Engineer: This site sets acidic side chains beside a hydrophobic patch on a mostly helical surface, so a binder has to suit both. The target is an Rrf2 family transcriptional regulator from Candidatus Marinimicrobia.

Target sequence: MPFRLTNAGEYAVRLMTYLAGQPTDKIVSAKEVAAAQDIPHKFLQTIVSQFVKLGYLQSFKGVNGGINLAPEARKITLLQVIEAVEGPIALNVCMLGQGYCQYIGACSVHQVWHRAQQAMLDVLQEQTIDELANANAIMADHLRSHNKKTVLCGIEPTGLDEATPA

The starting minibinder, 81 residues long: SDFERDLDFLRRLLANDLENFADRAEPEARRAIEAAIRRLPDADVEELIEIAREIGEAYPQRARRMRRHIRDFERLRAEHQ

A model of the two together, with the target as the first chain:
């Protein structure tokens, strides 16, 4: 299988970046998130439950209920979101530790895997969900300023399309 | 103009990157990065390239991202000609 996130991992990234793009403390319904980010409802329910337990999300009951980011979650990294769903990233079994491969001390390929994995982890640790949400907003604004429809991953067009007269 | 709009877009992406980096940096590095951020609003394309180069040289962990910003600025500059 090629190196890629599971569906749950991809949906978790969409969920967290969407919520990071919302006004601080806005409570967003699960229905709104599912529609805006094209996330199947059952996956969303599972991810939300897991992330509330981790302290990444807060859940609110009632008619005006929903979810938002926990106060400190805006600064979590993309890696933290991915690992919360996927578990520790390992490009090869030998990256899981000494007990998974007896040849680690004598294997030149192990060092190649280590360098590749560290490079990937470094990139994913640099990206906070706050930064990603801000970048999405900047890209959406730029596309609107050139009269282009925005068809970014999971981002809906704002109300600033051609329906706004000068 | 399209050039000014595209330059502002790339400037804002660089600013977002540096703000995120500054928020997570040690106090001395934070001050240096914040000084670079203050230069961005009035910078032309040449100064934006220089700022990104300075950060990438000073902070190896951001060198790859700074080279990406530089390539985007260089592409925009070439299209303006």
């Amino acid at each position: 299988m090629p190196f890629r996130l599971t569906n749950a991992g991809e949906y978790a990234v969409r969920l967290m970046t969407y919520l990071a793009g919302q006004p601080t403390d806005k409570i967003v319904s699960a229905k709104e998130v599912a529609a805006a980010q094209d996330i199947p409802h059952k996956f969303l329910q599972t991810i939300v439950s897991q992330f509330v337990k981790l302290g990444y999300l807060q859940s609110f009951k009632g008619v005006n209920g929903g979810i938002n980011l926990a106060p400190e979650a805006r600064k979590i990294t993309l890696l933290q979101v991915i690992e919360a769903v996927e578990g520790p990233i390992a490009l090869n079994v030998c990256m899981l530790g000494q007990g998974y491969c007896q040849y680690i001390g004598a294997c030149s390929v192990h060092q190649v895997w280590h360098r590749a994995q560290q490079a990937m982890l470094d990139v994913l640790q640099e990206q906070t969900i706050d930064e990603l949400a801000n970048a999405n907003a900047i890209m959406a604004d730029h596309l609107r300023s050139h009269n282009k429809k925005t068809v970014l991953c999971g981002i809906e067009p704002t109300g600033l399309d051609e329906a706004t007269p000068a | 103009s399209d050039f000014e709009r595209d330059l502002d877009f790339l400037r804002r992406l660089l600013a977002n990157d540096l703000e995120n980096f500054a928020d997570r940096a040690e106090p001395e590095a934070r001050r240096a990065i914040e000084a670079a951020i203050r230069r961005l609003p009035d910078a032309d394309v040449e100064e934006l390239i220089e700022i990104a180069r300075e950060i990438g040289e000073a902070y190896p962990q951001r060198a790859r991202r700074m080279r990406r910003h530089i390539r985007d600025f260089e592409r925009l500059r070439a299209e303006h000609q």

How do they meet?

Analyst: Mainly through binder helix 1, with some contact from helix 4. Every structure and binding effect here, however plausible, is computed rather than measured. Each step makes its swaps on the parent, the best design so far, and is compared with it.

Engineer: Take D6->F with R65->Y. Binder D6, in helix 1, hydrogen-bonds to target H142 and H146, while R65, in helix 4, forms salt bridges with target E126 and E131. With only these differences, would binding remain the same?

Analyst: No, it is predicted to fall sharply. No reliable pose emerges. Losing those polar pairings is a plausible cause, but the blame cannot be divided.

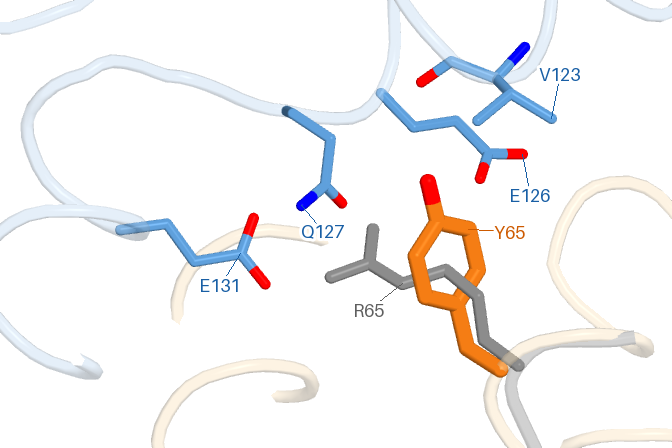
R65->Y overlaid on the parent's pose near target V123, E126, Q127 and E131, with the old side chain gray, the new one orange and target residues blue. Here and below, any dashes link polar atoms that lie close in one sampled model; the text counts only contacts that most of the models share.

Engineer: Binder R24, in helix 1, hydrogen-bonds to the backbone of target Q125 and E126 and rests against E126 and T128. Loop residue R62 grazes target E126. Does R24->K with R62->L help or hurt?

Analyst: It hurts predicted binding, and the pose is uncertain. Lysine keeps the charge but may not reproduce arginine's spread of hydrogen bonds. The loop swap could also contribute.

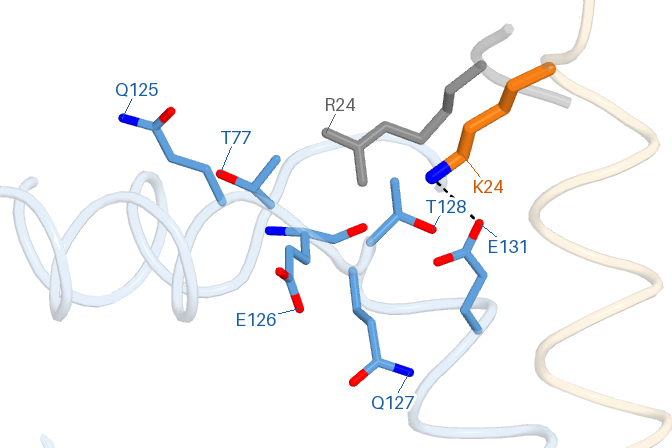
R24->K near target Q125, E126 and T128.

Engineer: Binder D17, in helix 1, sits close to the equally negative target E131. Claim: the D17->H variant binds better than the parent. Agree or disagree?

Analyst: Agree, it is predicted to bind far better and becomes the parent. H17 hydrogen-bonds to target E131 and lies against it. Turning a repulsion into a contact apparently outweighs losing the salt bridge from binder R65 to target E126.

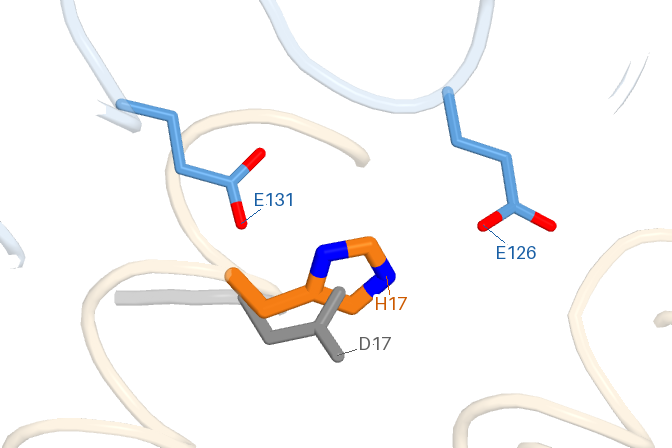
D17->H near target E126 and E131.

Engineer: Next are R5->V and N20->S, both in helix 1. R5 touches target S145 and the similarly positive K149. N20 hydrogen-bonds to target T128 and leans on T128 and E131. Would binding stay the same?

Analyst: No, it is expected to increase, and both swaps carry forward. V5 touches target K149 without repulsion, and S20 hydrogen-bonds to target E131. Binder R62 gains a salt bridge to target E126, though H17 lets go of target E131. Charge relief and serine's compact fit may both contribute.

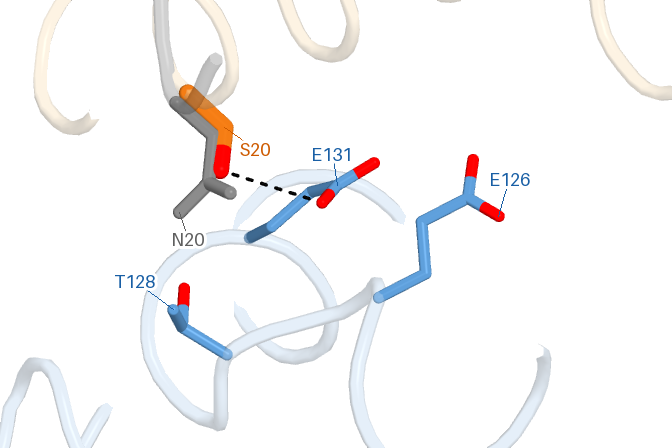
N20->S near target E126, T128 and E131.

Engineer: With binder V5 resting on target K149, does V5->F help or hurt?

Analyst: It hurts, in the prediction. The ring reaches target H142, S145 and H146, and binder H17 regains target E131, but binder R62 and R65 lose contacts with target E126. The added bulk may shift the binder at a cost to distant contacts.

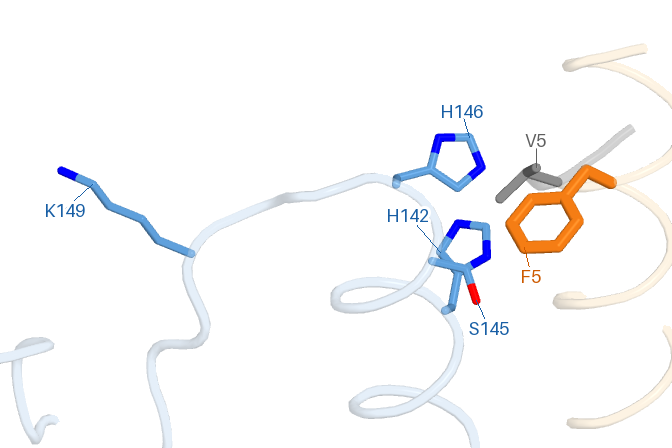
V5->F near target H142, S145, H146 and K149.

Engineer: Binder R38, in helix 2, has no lasting target contact. R65 lies against target E126 and Q127 and pairs with the charges of E126 and E131. Claim: R38->E with R65->K improves on the parent. Agree or disagree?

Analyst: Disagree; predicted binding is about equal, so the parent stays. K65 only brushes those residues, and binder R62 loses its salt bridge. Hydrogen bonds gained from binder H17 to target E131 and from S20 to target T128 may compensate.

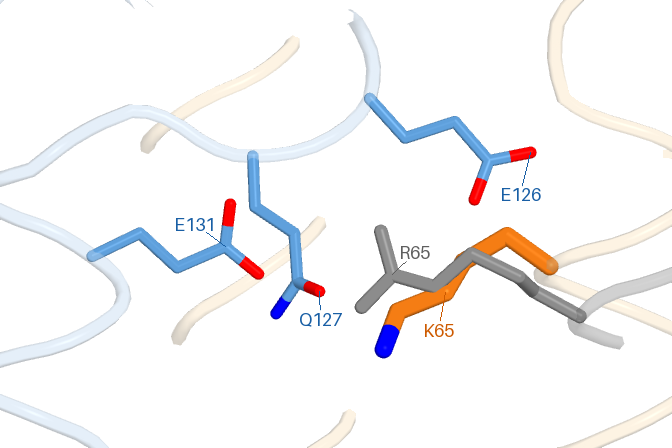
R65->K near target E126, Q127 and E131.

Engineer: In helix 1, R12 touches target I138 and forms a salt bridge with D141, while L13 covers target A135 and I138. If R12->E and L13->T were the only differences, would binding hold steady?

Analyst: No, computed binding drops steeply. E12 still touches target I138 but loses the salt bridge, and T13 scarcely reaches I138. An acid facing an acid and thinner hydrophobic cover are both likely costs.

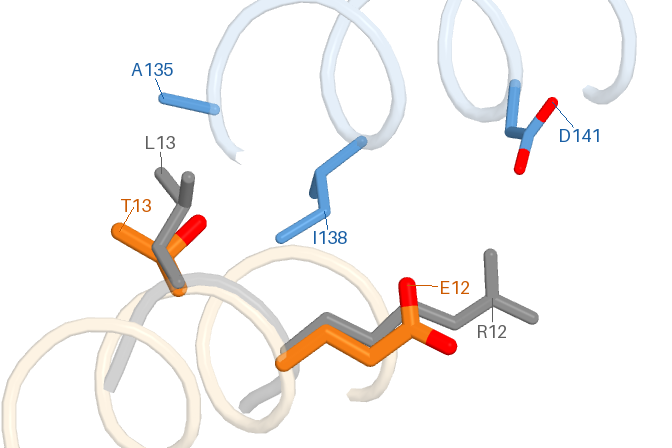
R12->E and L13->T near target A135, I138 and D141.

Engineer: Now R65->K comes with R68->E, also in helix 4. R65 still engages target E126, Q127 and E131, while R68 has no stable partner on the target. Help or hurt?

Analyst: The pair helps predicted binding and gives the new parent. K65 rests on target Q127, binder H17 and S20 gain hydrogen bonds to target E131 and T128 respectively, and binder R62 loses its salt bridge. E68 sits near target E126, a like charge, so the contacts do not readily explain the gain.

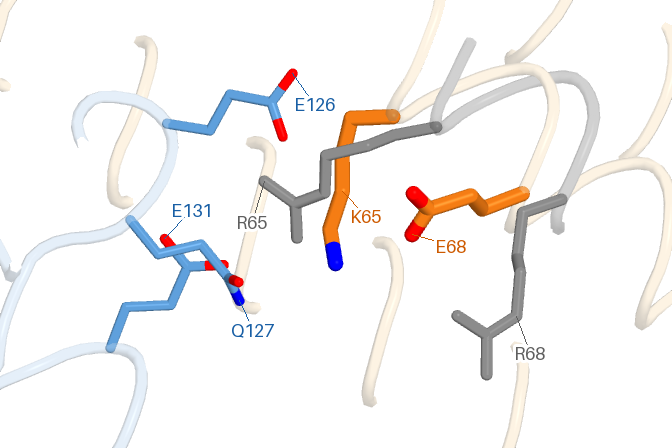
R65->K and R68->E near target E126, Q127 and E131.

Engineer: In this parent, D2 in helix 1 just brushes target H146, as R62 does target E126. Claim: D2->Q with R62->Y makes a better binder. Agree or disagree?

Analyst: Disagree; it is modelled as binding far worse. Q2 hydrogen-bonds to target H146, but Y62 finds no lasting contact and, amid other shifts, binder S20 loses its bond to target T128. Removing a positive charge near the acidic patch may matter, though neither swap is isolated.

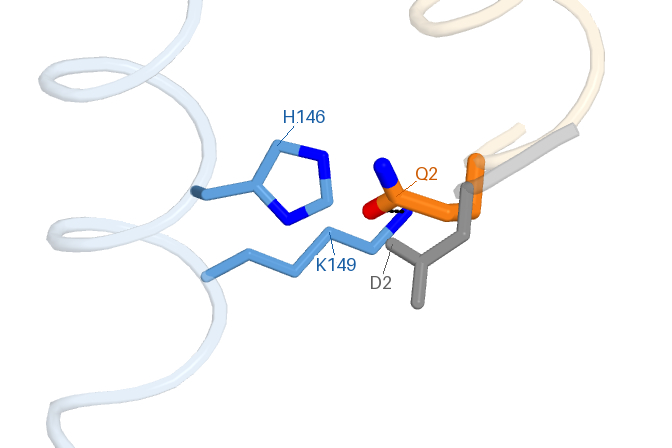
D2->Q near target H146 and K149.

Engineer: Consider H17->R with R24->Y. H17 hydrogen-bonds to target E131, while R24 holds the backbone of target Q125 and E126 and touches T128. Would binding be unchanged?

Analyst: No, a large decrease is predicted. R17 forms a salt bridge with target E131, and Y24 bonds to the backbone of target K75 instead. Binder S20, R64 and K65 lose contacts with target T128, V123 and Q127 respectively, although K65 gains a salt bridge to target E126. The new pairings seem a poor trade for the old fit.

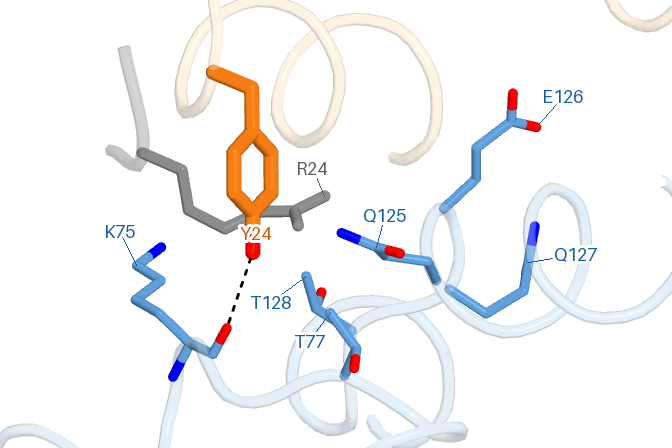
R24->Y near target K75, Q125, E126 and T128.

Engineer: Binder V5 now only skims target H142, S145 and H146. F9, a turn along helix 1, sits against target I138, M139 and H142. Does V5->H with F9->V help or hurt?

Analyst: It hurts predicted binding badly. H5 hardly meets target H146, V9 keeps only target H142, and binder N16 slips off target I138. Valine is probably too short to cover the hydrophobic patch, though H5 may share the blame.

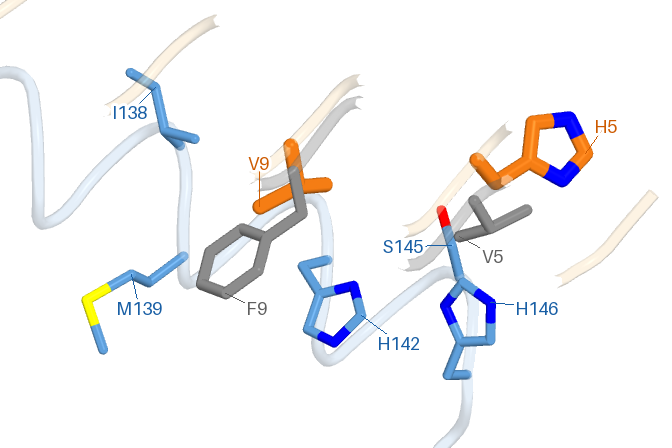
F9->V and V5->H near target I138, M139, H142 and H146.

Engineer: Binder S20 hydrogen-bonds to target T128 and E131. Claim: the S20->Q variant beats the parent. Agree or disagree?

Analyst: Disagree; its computed binding is much weaker. Q20 bonds to target E131 and the backbone of E126, but binder R24 loses its own bond to that backbone, and binder D23 loses its salt bridge with target K75. The longer side chain appears to displace its neighbours.

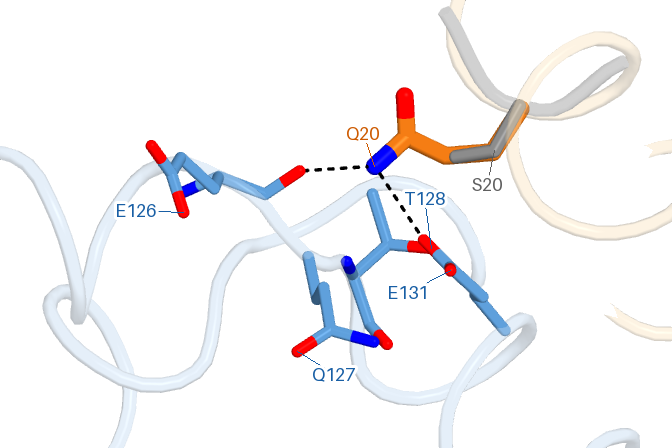
S20->Q near target E126, T128 and E131.

Engineer: Binder V5 lightly touches target H142, S145 and H146, and loop residue P60 makes no persistent contact. With V5->R and P60->E, would binding remain the same?

Analyst: No, it is expected to fall a long way, with no dependable pose to explain why. Arginine might restore repulsion with target K149, and losing proline might loosen the loop.

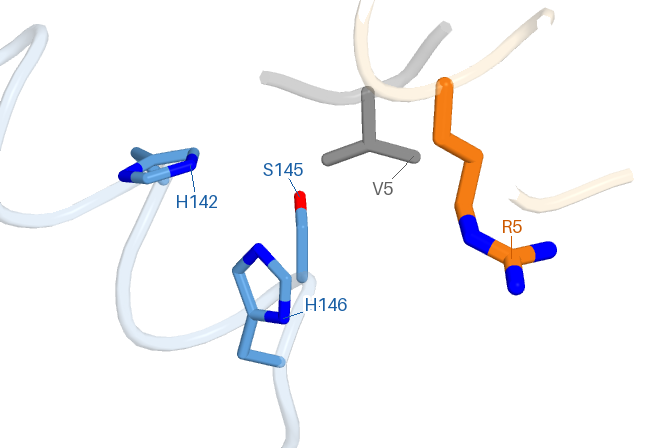
V5->R overlaid on the parent's pose near target H142, S145 and H146.

Engineer: Binder D6 hydrogen-bonds to target H142 and H146, and binder H17 to target E131. Does D6->T with H17->Y help or hurt?

Analyst: It hurts greatly in the prediction, and the binder cannot be placed with confidence. Both steps that replace D6 fare very poorly, which suggests its bonds matter, but each includes another swap.

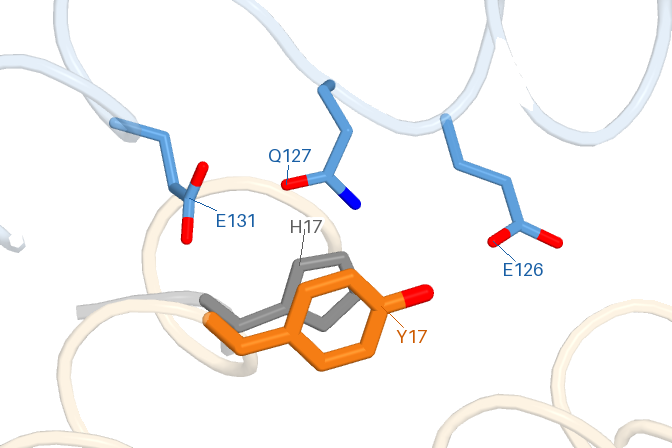
H17->Y near target E126, Q127 and E131.

Engineer: Binder R64, in helix 4, touches target V123 and forms a salt bridge with E126. Claim: R64->Y binds better. Agree or disagree?

Analyst: Disagree; it is predicted to bind worse. Y64 spreads over target A119, D122 and V123 and makes a backbone hydrogen bond with E126. The salt bridge goes, as does binder R24's bond to target Q125, and the wider contact seemingly cannot repay them.

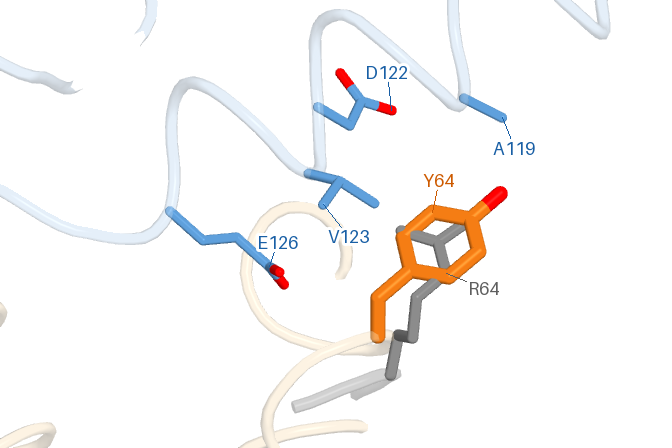
R64->Y near target A119, D122, V123 and E126.

Engineer: Binder H17 lies against target E131 and hydrogen-bonds to it. If H17->K were the only difference, would binding stay the same?

Analyst: No, modelled binding decreases sharply. K17 forms a salt bridge with target E131, but binder S20, R64 and K65 lose contacts with target T128, V123 and Q127. The same losses accompany R17, so a long cation here may unsettle the surrounding fit.

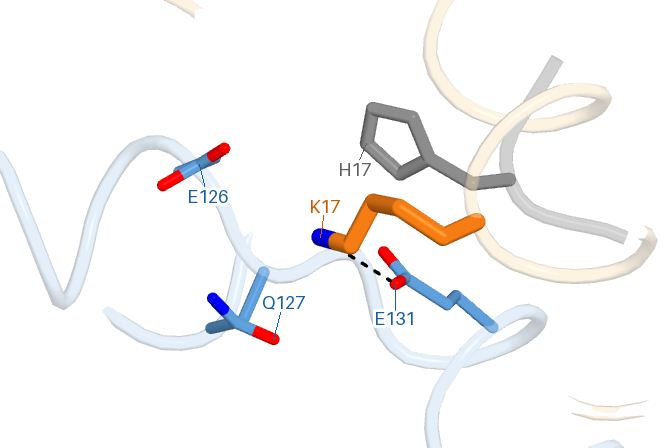
H17->K near target E126, Q127 and E131.

Engineer: Which design is best overall?

Analyst: The one carrying R5->V, D17->H, N20->S, R65->K and R68->E. It is predicted to bind far better than the start, with a confidently modelled interface.

Its sequence: SDFEVDLDFLRRLLANHLESFADRAEPEARRAIEAAIRRLPDADVEELIEIAREIGEAYPQRARKMREHIRDFERLRAEHQ

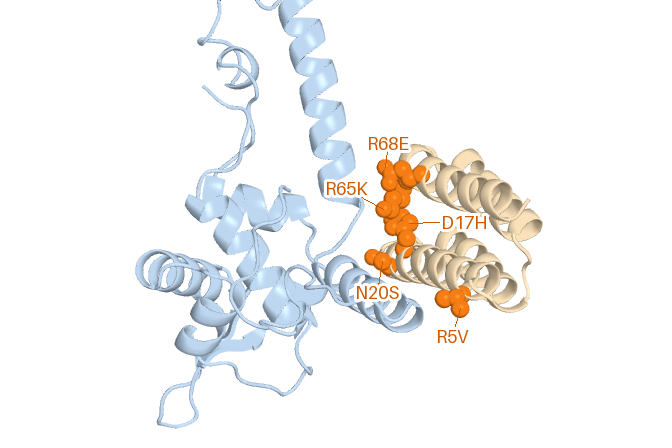
The whole final complex, with the target pale blue, the binder pale orange and side chains that differ from the start as orange spheres.

Engineer: What does this target want from a binder?

Analyst: The predictions favor a helix with large hydrophobic side chains, F9 and L13, over target A135, I138 and M139. Around them, binder D6 meets target H142 and H146, R12 pairs with target D141, D23 with target K75, and R24 holds the target backbone. Support for these comes from contacts or paired swaps.

Single swaps give firmer guidance. They favor histidine at binder position 17 over aspartate or lysine, compact serine at 20 over glutamine, valine at 5 over phenylalanine, and arginine at 64, facing target E126, over tyrosine. The predictions disfavor an acid beside target E131, and longer or bulkier side chains that gain a contact at the expense of others.